Swaps in a minibinder against flagellar protein FlgN

The target was flagellar protein FlgN from Desulfovibrionaceae.

Target sequence: MTTRILENLSRQYQALKVLKFLQQEEFAHLKEFRPQSVGAVEFSIQELMRQIMAERQGARRMMHAINPSAKRLAELAETFGGEWENARTLLEKIDRLEQECAKQAEKSYSLALALFDQSSGYVDFFKKQLTPTRESYGPRGVFAKTKPAPAMLRGAL

Starting binder sequence: MIIFYLVFIFEYLSRRFRKIIPRSQFLSMKNILIKLVRDDDDDDDDSEEAIEIIEKIYQYLLEEYDSE

Computed backbone of the complex, before any changes:
Amino acid sequence: MTTRILENLSRQYQALKVLKFLQQEEFAHLKEFRPQSVGAVEFSIQELMRQIMAERQGARRMMHAINPSAKRLAELAETFGGEWENARTLLEKIDRLEQECAKQAEKSYSLALALFDQSSGYVDFFKKQLTPTRESYGPRGVFAKTKPAPAMLRGAL
Amino acid sequence: MIIFYLVFIFEYLSRRFRKIIPRSQFLSMKNILIKLVRDDDDDDDDSEEAIEIIEKIYQYLLEEYDSE
């Protein structure tokens, strides 16, 4: 039973390492406005998060099968015996990676909110400057009318 | 086309961070998007289709949120 818990913790650790990498890629793709890449990475992040949650549920079930009253894996340290040090090290690595992943997710969240606020402000400003009447149909509607907007707004089209 | 970018960001936030963002903030963002779409062109039937898509995204978000 304890060997299965160690294997579970090892899988959680490896999955969190991949999650950290994917979250870093997510942030980079958001920053560079690559919506297809963001979508692909976001899908992979969600699948990996489902896997991690399933592993955690499995570890919790195994812990309670050994000791139904246990709330934390440390309460099974005696049952692990000599392997407890390995389990403790994995738990520490998992906790550290979870904190790092949370920080990275917060960066992507903050960036996405800032992009929404910035882009909606530019659209509103642009409409007020360029569409006062129906006579604005003259231009062929390609781009040349968007100065001095930042190049990022142009790239969105 | 900028509206497409905004809809993408809205959808991304609703999929990725729905458990973190308060429902009132999602509602505010939805209303901003709908206003921008309506102000874009008064005679465009595509505007109403975009609004329906935005509303559908928001309703799916509410259903997923309530199911947890």

All structures and binding outcomes here were predicted by computer, not measured.

The first candidate put tyrosine in place of the binder's Phe10, phenylalanine in place of Tyr12 and phenylalanine in place of Leu33. It was predicted to fall far short of the reference, the best design so far, and had no reliable pose. Tyr12 had hydrogen-bonded to target Glu26, which phenylalanine cannot do without a hydroxyl. Binder residues 10 and 33 both lay near target Phe116, so they may also have contributed.

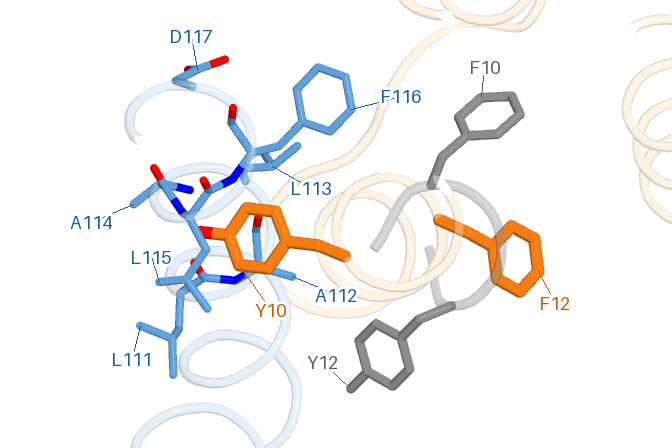
The swaps at binder positions 10 and 12, with target Ala112, Leu115 and Phe116, showing old side chains gray, new ones orange and target residues blue. The close-ups each come from a single predicted structure, whose polar contacts are dashed; a bond that most other predictions lack is treated as absent in the text.

The predicted effect of glutamine in place of Ile2, tryptophan in place of Tyr12 and phenylalanine in place of Ile21 was a large reduction in binding. No dependable pose emerged. Tyr12 had fitted against target Leu30, Val38 and Ala112, where a larger ring might not reproduce its hydrogen bond. The isoleucines had touched target Val123 and Tyr109, respectively.

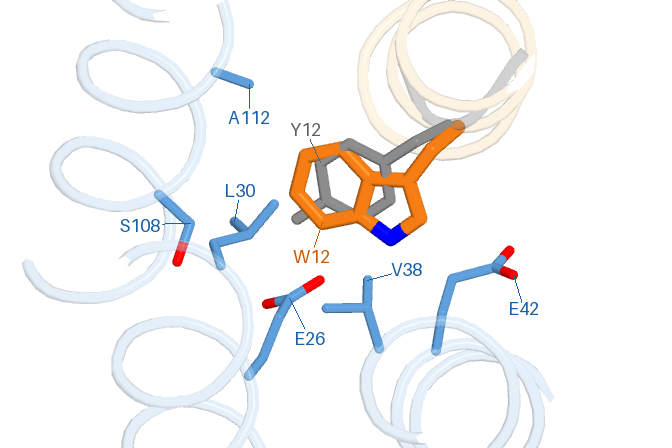
Tryptophan in place of binder Tyr12, with target Glu26, Leu30 and Val38.

Arginine in place of Tyr12, with valine in place of Leu13, produced much weaker predicted binding and an uncertain placement. Arginine could in principle pair with target Glu26, but its charge probably suited the neighbouring nonpolar surface poorly. Valine also shortened a side chain that had reached target Ala112.

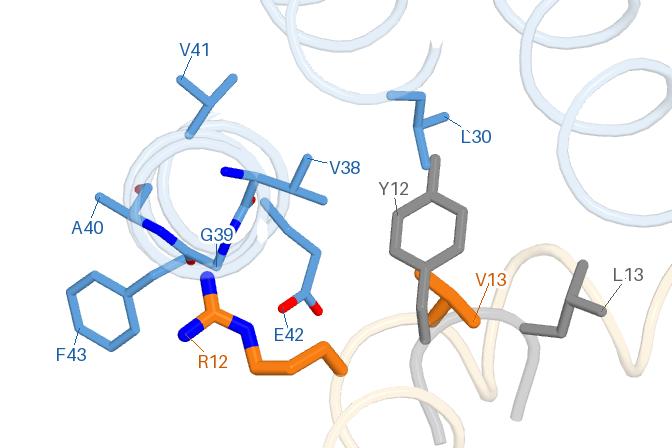
The swaps at binder positions 12 and 13, with target Leu30, Val38 and Glu42.

With tryptophan in place of Tyr5 and alanine in place of Phe10, the binder was predicted to do far worse than the reference and could not be placed with confidence. Tyr5 had rested against target Phe33, Leu115 and Ser119, perhaps with little room to spare. Phe10 had only grazed the target, though losing its ring could have disturbed the binder's fold.

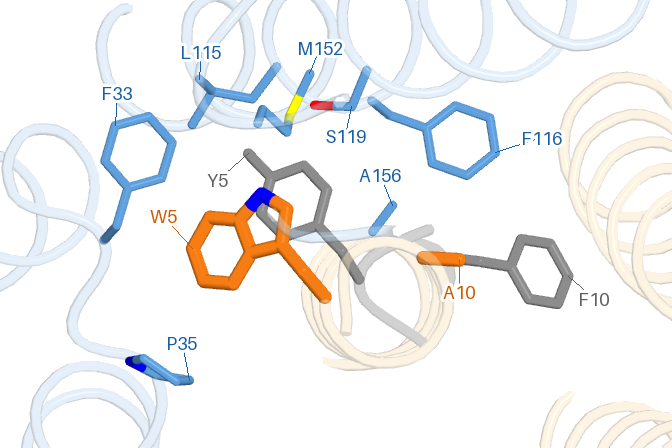
The swaps at binder positions 5 and 10, with target Phe33, Leu115 and Ser119.

The computed effect of isoleucine in place of Leu6 and threonine in place of Asp39 was about neutral, so the reference stayed. Ile6 still met target Phe116 and Ser119 but no longer Ser120, and Thr39 remained marginal to target Lys127. Binder Ile2 lost target Val123, perhaps offset by new backbone hydrogen bonds linking binder Lys35 and Arg38 with target Lys127.

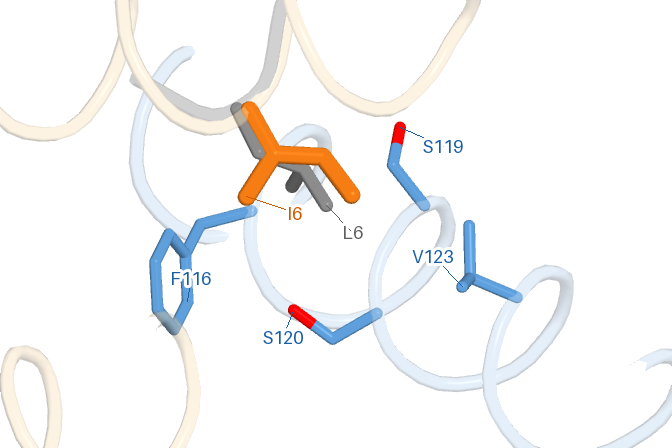
Isoleucine in place of binder Leu6, with target Phe116, Ser119 and Ser120.

Tryptophan in place of Phe8 and leucine in place of Ile9 gave tighter predicted binding, and this candidate became the reference. In a shifted pose, the larger ring kept target Pro35 and Val38 and also reached Leu30. Leu9 added target Leu115 to its contacts with Ala112 and Phe116. Fuller coverage of this nonpolar surface was a plausible cause, although the two swaps could not be separated.

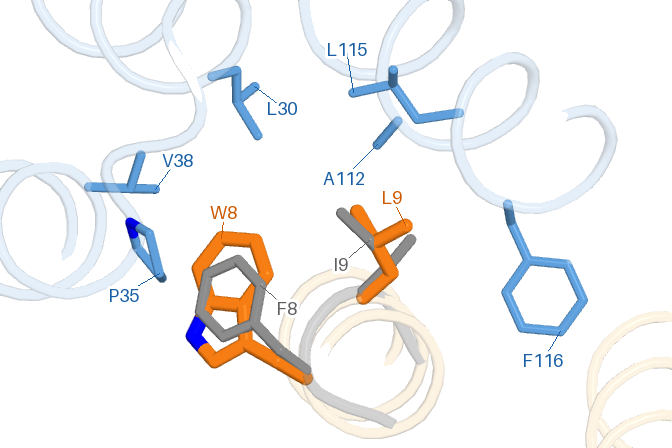
The swaps at binder positions 8 and 9, with target Leu30, Pro35, Val38 and Leu115.

With phenylalanine in place of Trp8, aspartate in place of Arg16 and phenylalanine in place of Tyr60, the candidate was predicted to trail the reference badly, with no trustworthy pose. Arg16 had formed a salt bridge with target Glu26 and touched Glu42, so aspartate probably turned attraction into repulsion. The ring at position 8 also shrank, while Tyr60 had made no lasting target contact.

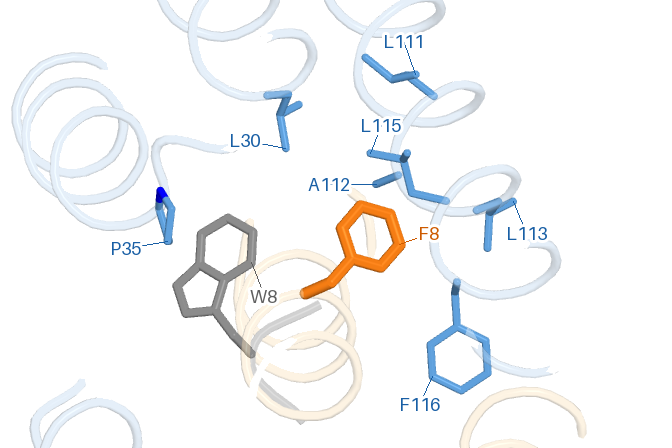
Phenylalanine in place of binder Trp8, with target Leu30 and Pro35.

The modelled effect of phenylalanine in place of Trp8, isoleucine in place of Leu9 and glutamate in place of Tyr65 was a steep drop in binding. The pose was unresolved. The first two swaps merely restored starting residues, which suggested an added cost from Glu65. Tyr65 lay in the binder's third helix, off the interface, so contacts did not explain such a cost.

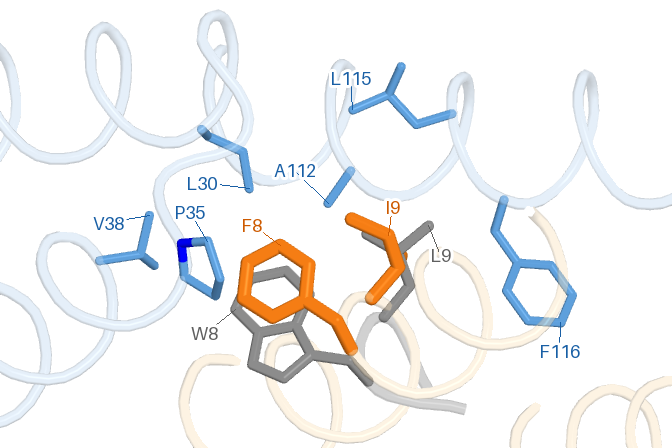
The swaps at binder positions 8 and 9, with target Leu30, Val38 and Phe116.

Valine in place of Ile20 and glutamine in place of Glu49 left predicted binding essentially unaltered, and neither was kept. As the pose moved, Val20 settled against target Tyr109, which isoleucine had only brushed, and binder Ile21 and Met29 reached target Leu113. Position 49 stayed clear of the target. The extra contacts brought no evident benefit.

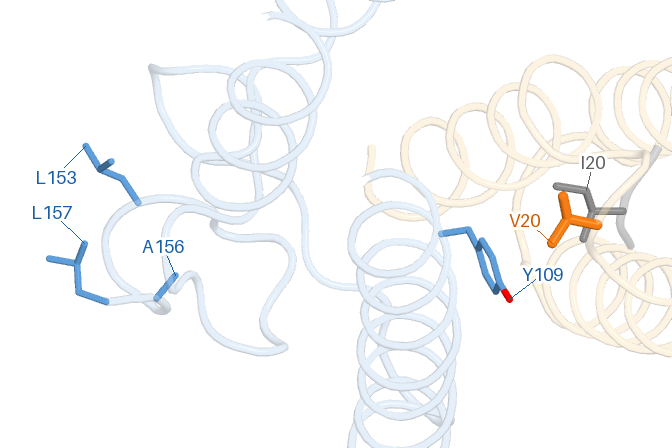
Valine in place of binder Ile20, with target Tyr109.

With valine in place of Phe17, histidine in place of Asp42 and glutamate in place of Asp46, the binder was predicted to underperform the reference greatly, and its position was uncertain. Of the three, only Phe17 had steadily touched the target, around Ser108 and Tyr109. Valine was probably too short to cover that patch.

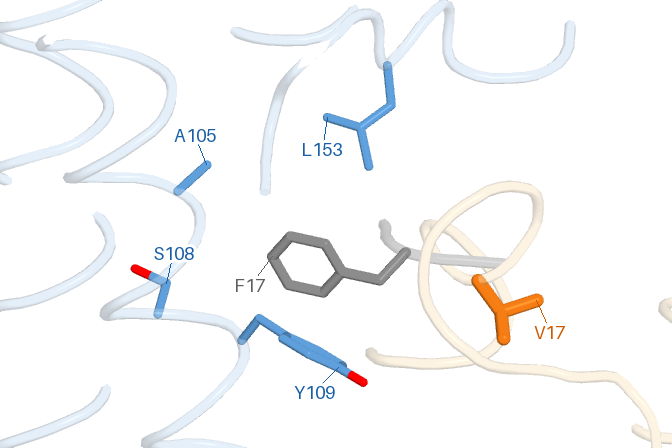
Valine in place of binder Phe17, with target Ala105, Ser108 and Tyr109.

The predicted effect of phenylalanine in place of Trp8, isoleucine in place of Leu9 and alanine in place of Ser14 was a reduction in binding. Phe8 lost target Leu30, Ile9 kept leucine's partners, and position 14 made no steady contact. Binder Tyr12 traded packing against target Glu42 for Glu26. This milder loss supported the Trp8 and Leu9 pair and strengthened the earlier suspicion of Glu65.

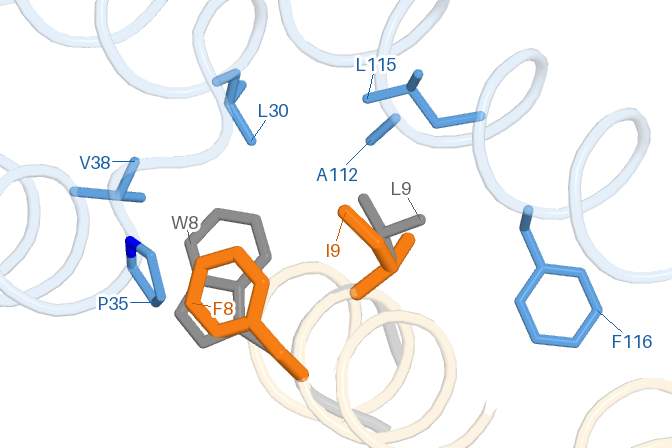
The swaps at binder positions 8 and 9, with target Leu30, Pro35 and Leu115.

Arginine in place of Leu6, isoleucine in place of Trp8 and methionine in place of Leu9 produced far weaker computed binding, without a credible pose. Leu6 had lain against target Phe116, Ser119 and Ser120, likely a poor setting for a charge. The other swaps removed the ring beside target Pro35 and made position 9 more flexible, so any of the three could have mattered.

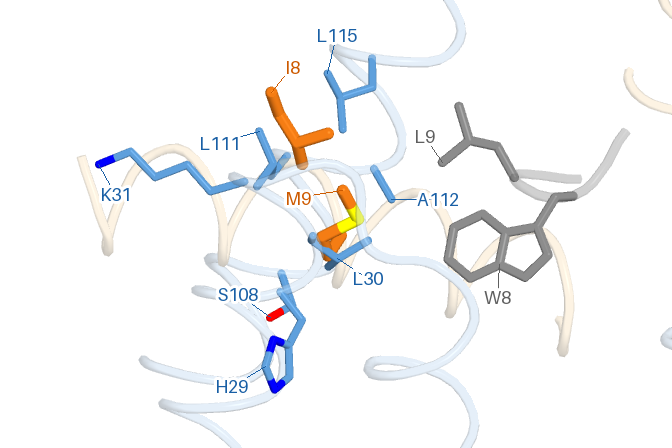
The swaps at binder positions 8 and 9, with target Leu30, Ala112 and Leu115.

With phenylalanine in place of Arg16, lysine in place of Asp44 and leucine in place of Glu49, the candidate was predicted to fall far below the reference and lacked a reliable placement. Only Arg16 had been in steady contact. Like aspartate before it, phenylalanine could not form the salt bridge to target Glu26, a likely shared cause.

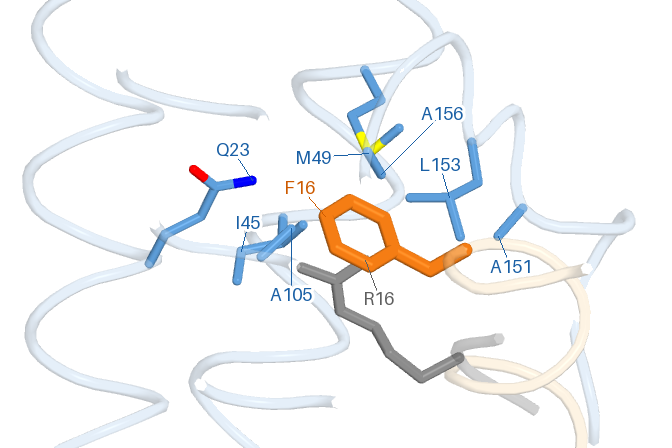
Phenylalanine in place of binder Arg16, with target Gln23, Ile45 and Met49.

The predicted effect of leucine in place of Ile21, lysine in place of Ser28 and methionine in place of Tyr65 was an improvement, and all three entered the reference. The pose shifted, and Leu21, in the loop after the binder's first helix, touched target Leu113 as well as Tyr109. That nonpolar packing may have helped, but Lys28 and Met65, though off the interface, could have acted through the fold.

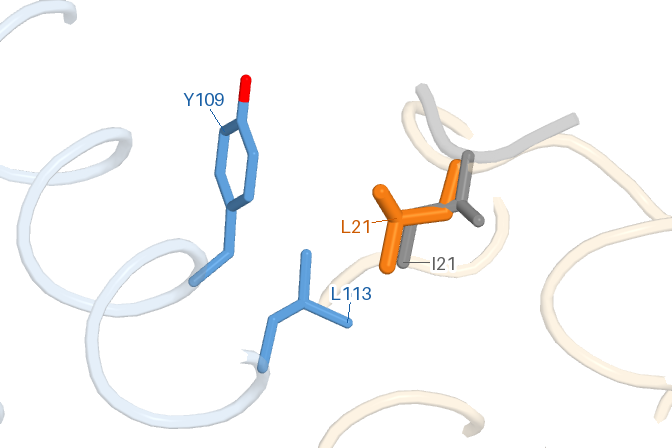
Leucine in place of binder Ile21, with target Tyr109 and Leu113.

Phenylalanine in place of Tyr12 and methionine in place of Phe17 yielded much weaker predicted binding and no convincing pose. The pair removed both the hydroxyl bonded to target Glu26 and the ring against target Ser108 and Tyr109. Nonpolar bulk alone was apparently insufficient at one or both positions.

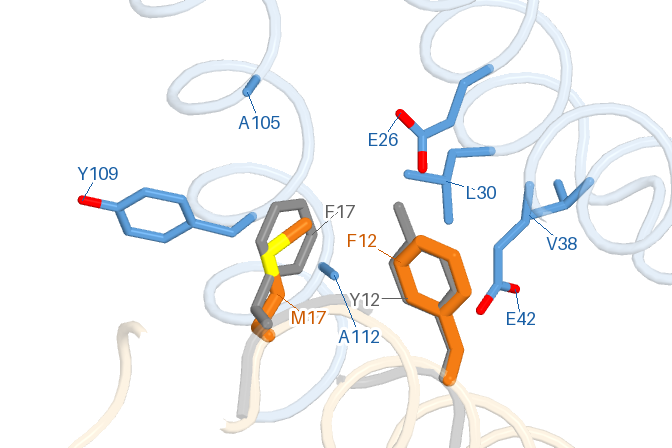
The swaps at binder positions 12 and 17, with target Glu26, Val38 and Tyr109.

With phenylalanine in place of Tyr5 and tyrosine in place of Arg15, the binder was predicted to do far worse than the reference. Phe5 kept target Phe33 but lost Ser119. In an altered pose, Tyr15 touched target Glu42, Gln46, Phe143, Thr146 and Pro148 and hydrogen-bonded to the Thr146 backbone. These gains apparently failed to repay the loss of the salt bridge to target Glu42 and of contacts from binder Leu36 and Asp39 to target Lys127.

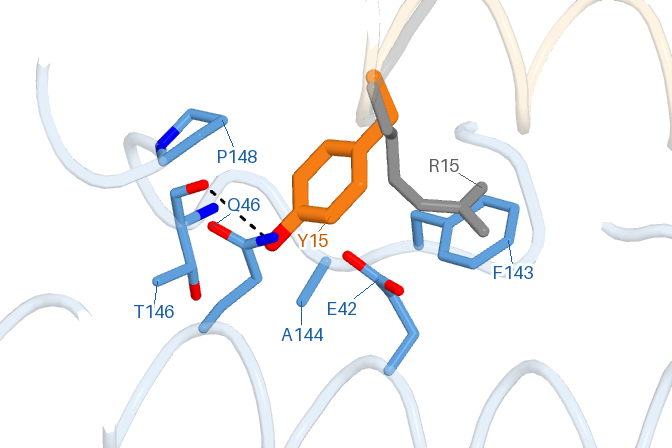
Tyrosine in place of binder Arg15, with target Glu42, Phe143 and Thr146.

The computed effect of isoleucine in place of Leu13, arginine in place of Lys35 and tryptophan in place of Asp40 was better binding, making this the new reference. On the binder's second helix, Arg35 formed a salt bridge with target Asp124, which lysine had scarcely reached. Trp40 covered target Val123, where aspartate had only skimmed Lys127. Ile13 kept target Ala112 and Leu113 but lost Tyr109. The pose shift also parted binder Trp8 from target Leu30, and binder Leu9 and Tyr12 from target Ala112. The second helix's gains plausibly outweighed these losses.

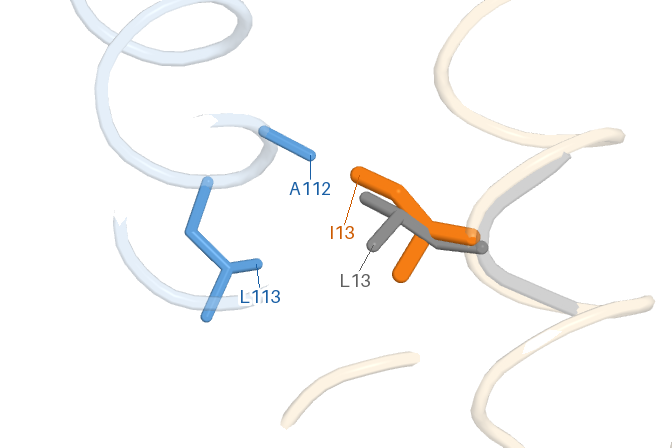
Isoleucine in place of binder Leu13, with target Ala112 and Leu113.

Tyrosine in place of Ile2 and valine in place of Leu61 left predicted binding about the same and were not adopted. Tyr2 gave up isoleucine's contacts with target Ser119 and Val123, and position 61 remained off the interface. Other contacts came and went as the pose moved, so position 2 seemed dispensable here.

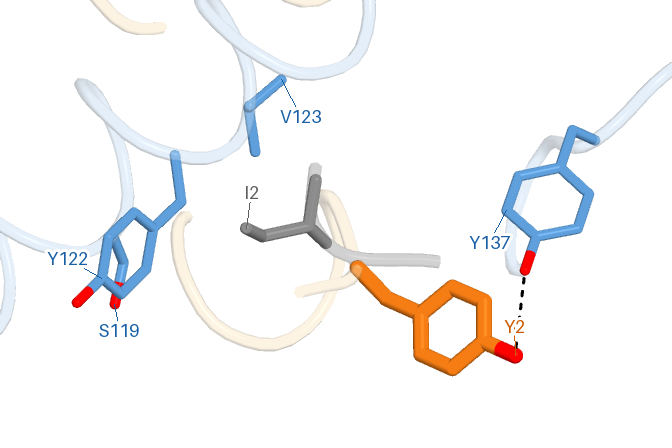
Tyrosine in place of binder Ile2, with target Ser119 and Val123.

With leucine in place of Glu11, serine in place of Arg15 and valine in place of Phe17, the candidate was predicted to lag far behind the reference, with no dependable pose. Glu11 had made no steady contact. Serine removed the charge paired with target Glu42 and valine removed the ring against target Tyr109, both likely costs.

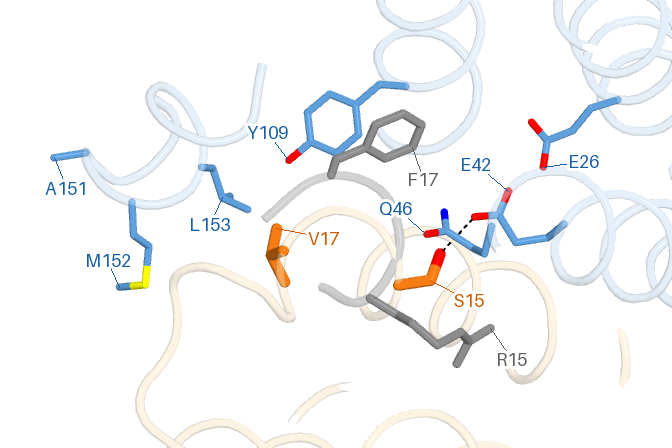
The swaps at binder positions 15 and 17, with target Glu42 and Tyr109.

The best design carried Trp8, Leu9, Ile13, Leu21, Lys28, Arg35, Trp40 and Met65. It was predicted to bind far better than the starting binder, with a confidently modelled interface.

Final binder sequence: MIIFYLVWLFEYISRRFRKILPRSQFLKMKNILIRLVRDWDDDDDDSEEAIEIIEKIYQYLLEEMDSE

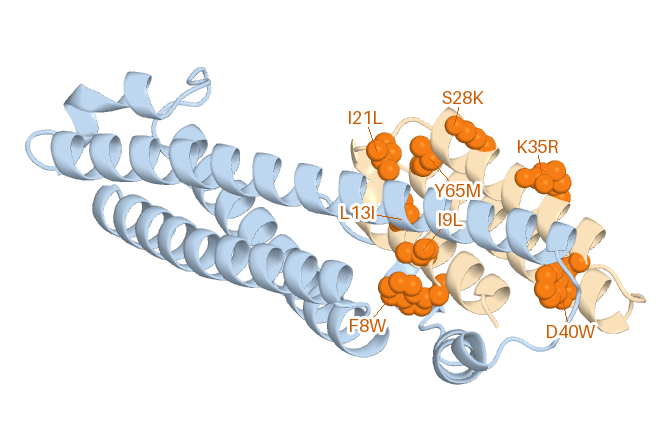
The whole final complex, with the target pale blue, the binder pale orange and side chains that differ from the start as orange spheres.

The predictions favored a nonpolar face bordered by matched charges. On the binder's first helix, that meant aromatic Tyr5 against target Phe33, Trp8 over target Pro35 and Val38, and Phe17 against target Tyr109. Aliphatic residues at binder positions 6, 9, 13 and 21 covered the target's Ala112 to Phe116 stretch, with binder Met29, Ile32 and Leu33 also meeting that phenylalanine. Binder Tyr12 and Arg16 supplied a hydroxyl and a positive charge to target Glu26, and binder Arg15 paired with target Glu42. On the second helix, the favored design set Arg35 against target Asp124 and nonpolar Leu36 and Trp40 against target Val123.

The predictions argued against replacing binder Tyr5, Tyr12, Arg15, Arg16 or Phe17, or putting a charge at position 6. Every such candidate fared far worse, although each carried other swaps too. Binder positions 2, 20 and 39 looked more tolerant, and added contacts did not reliably improve predicted binding, least of all when a salt bridge was given up.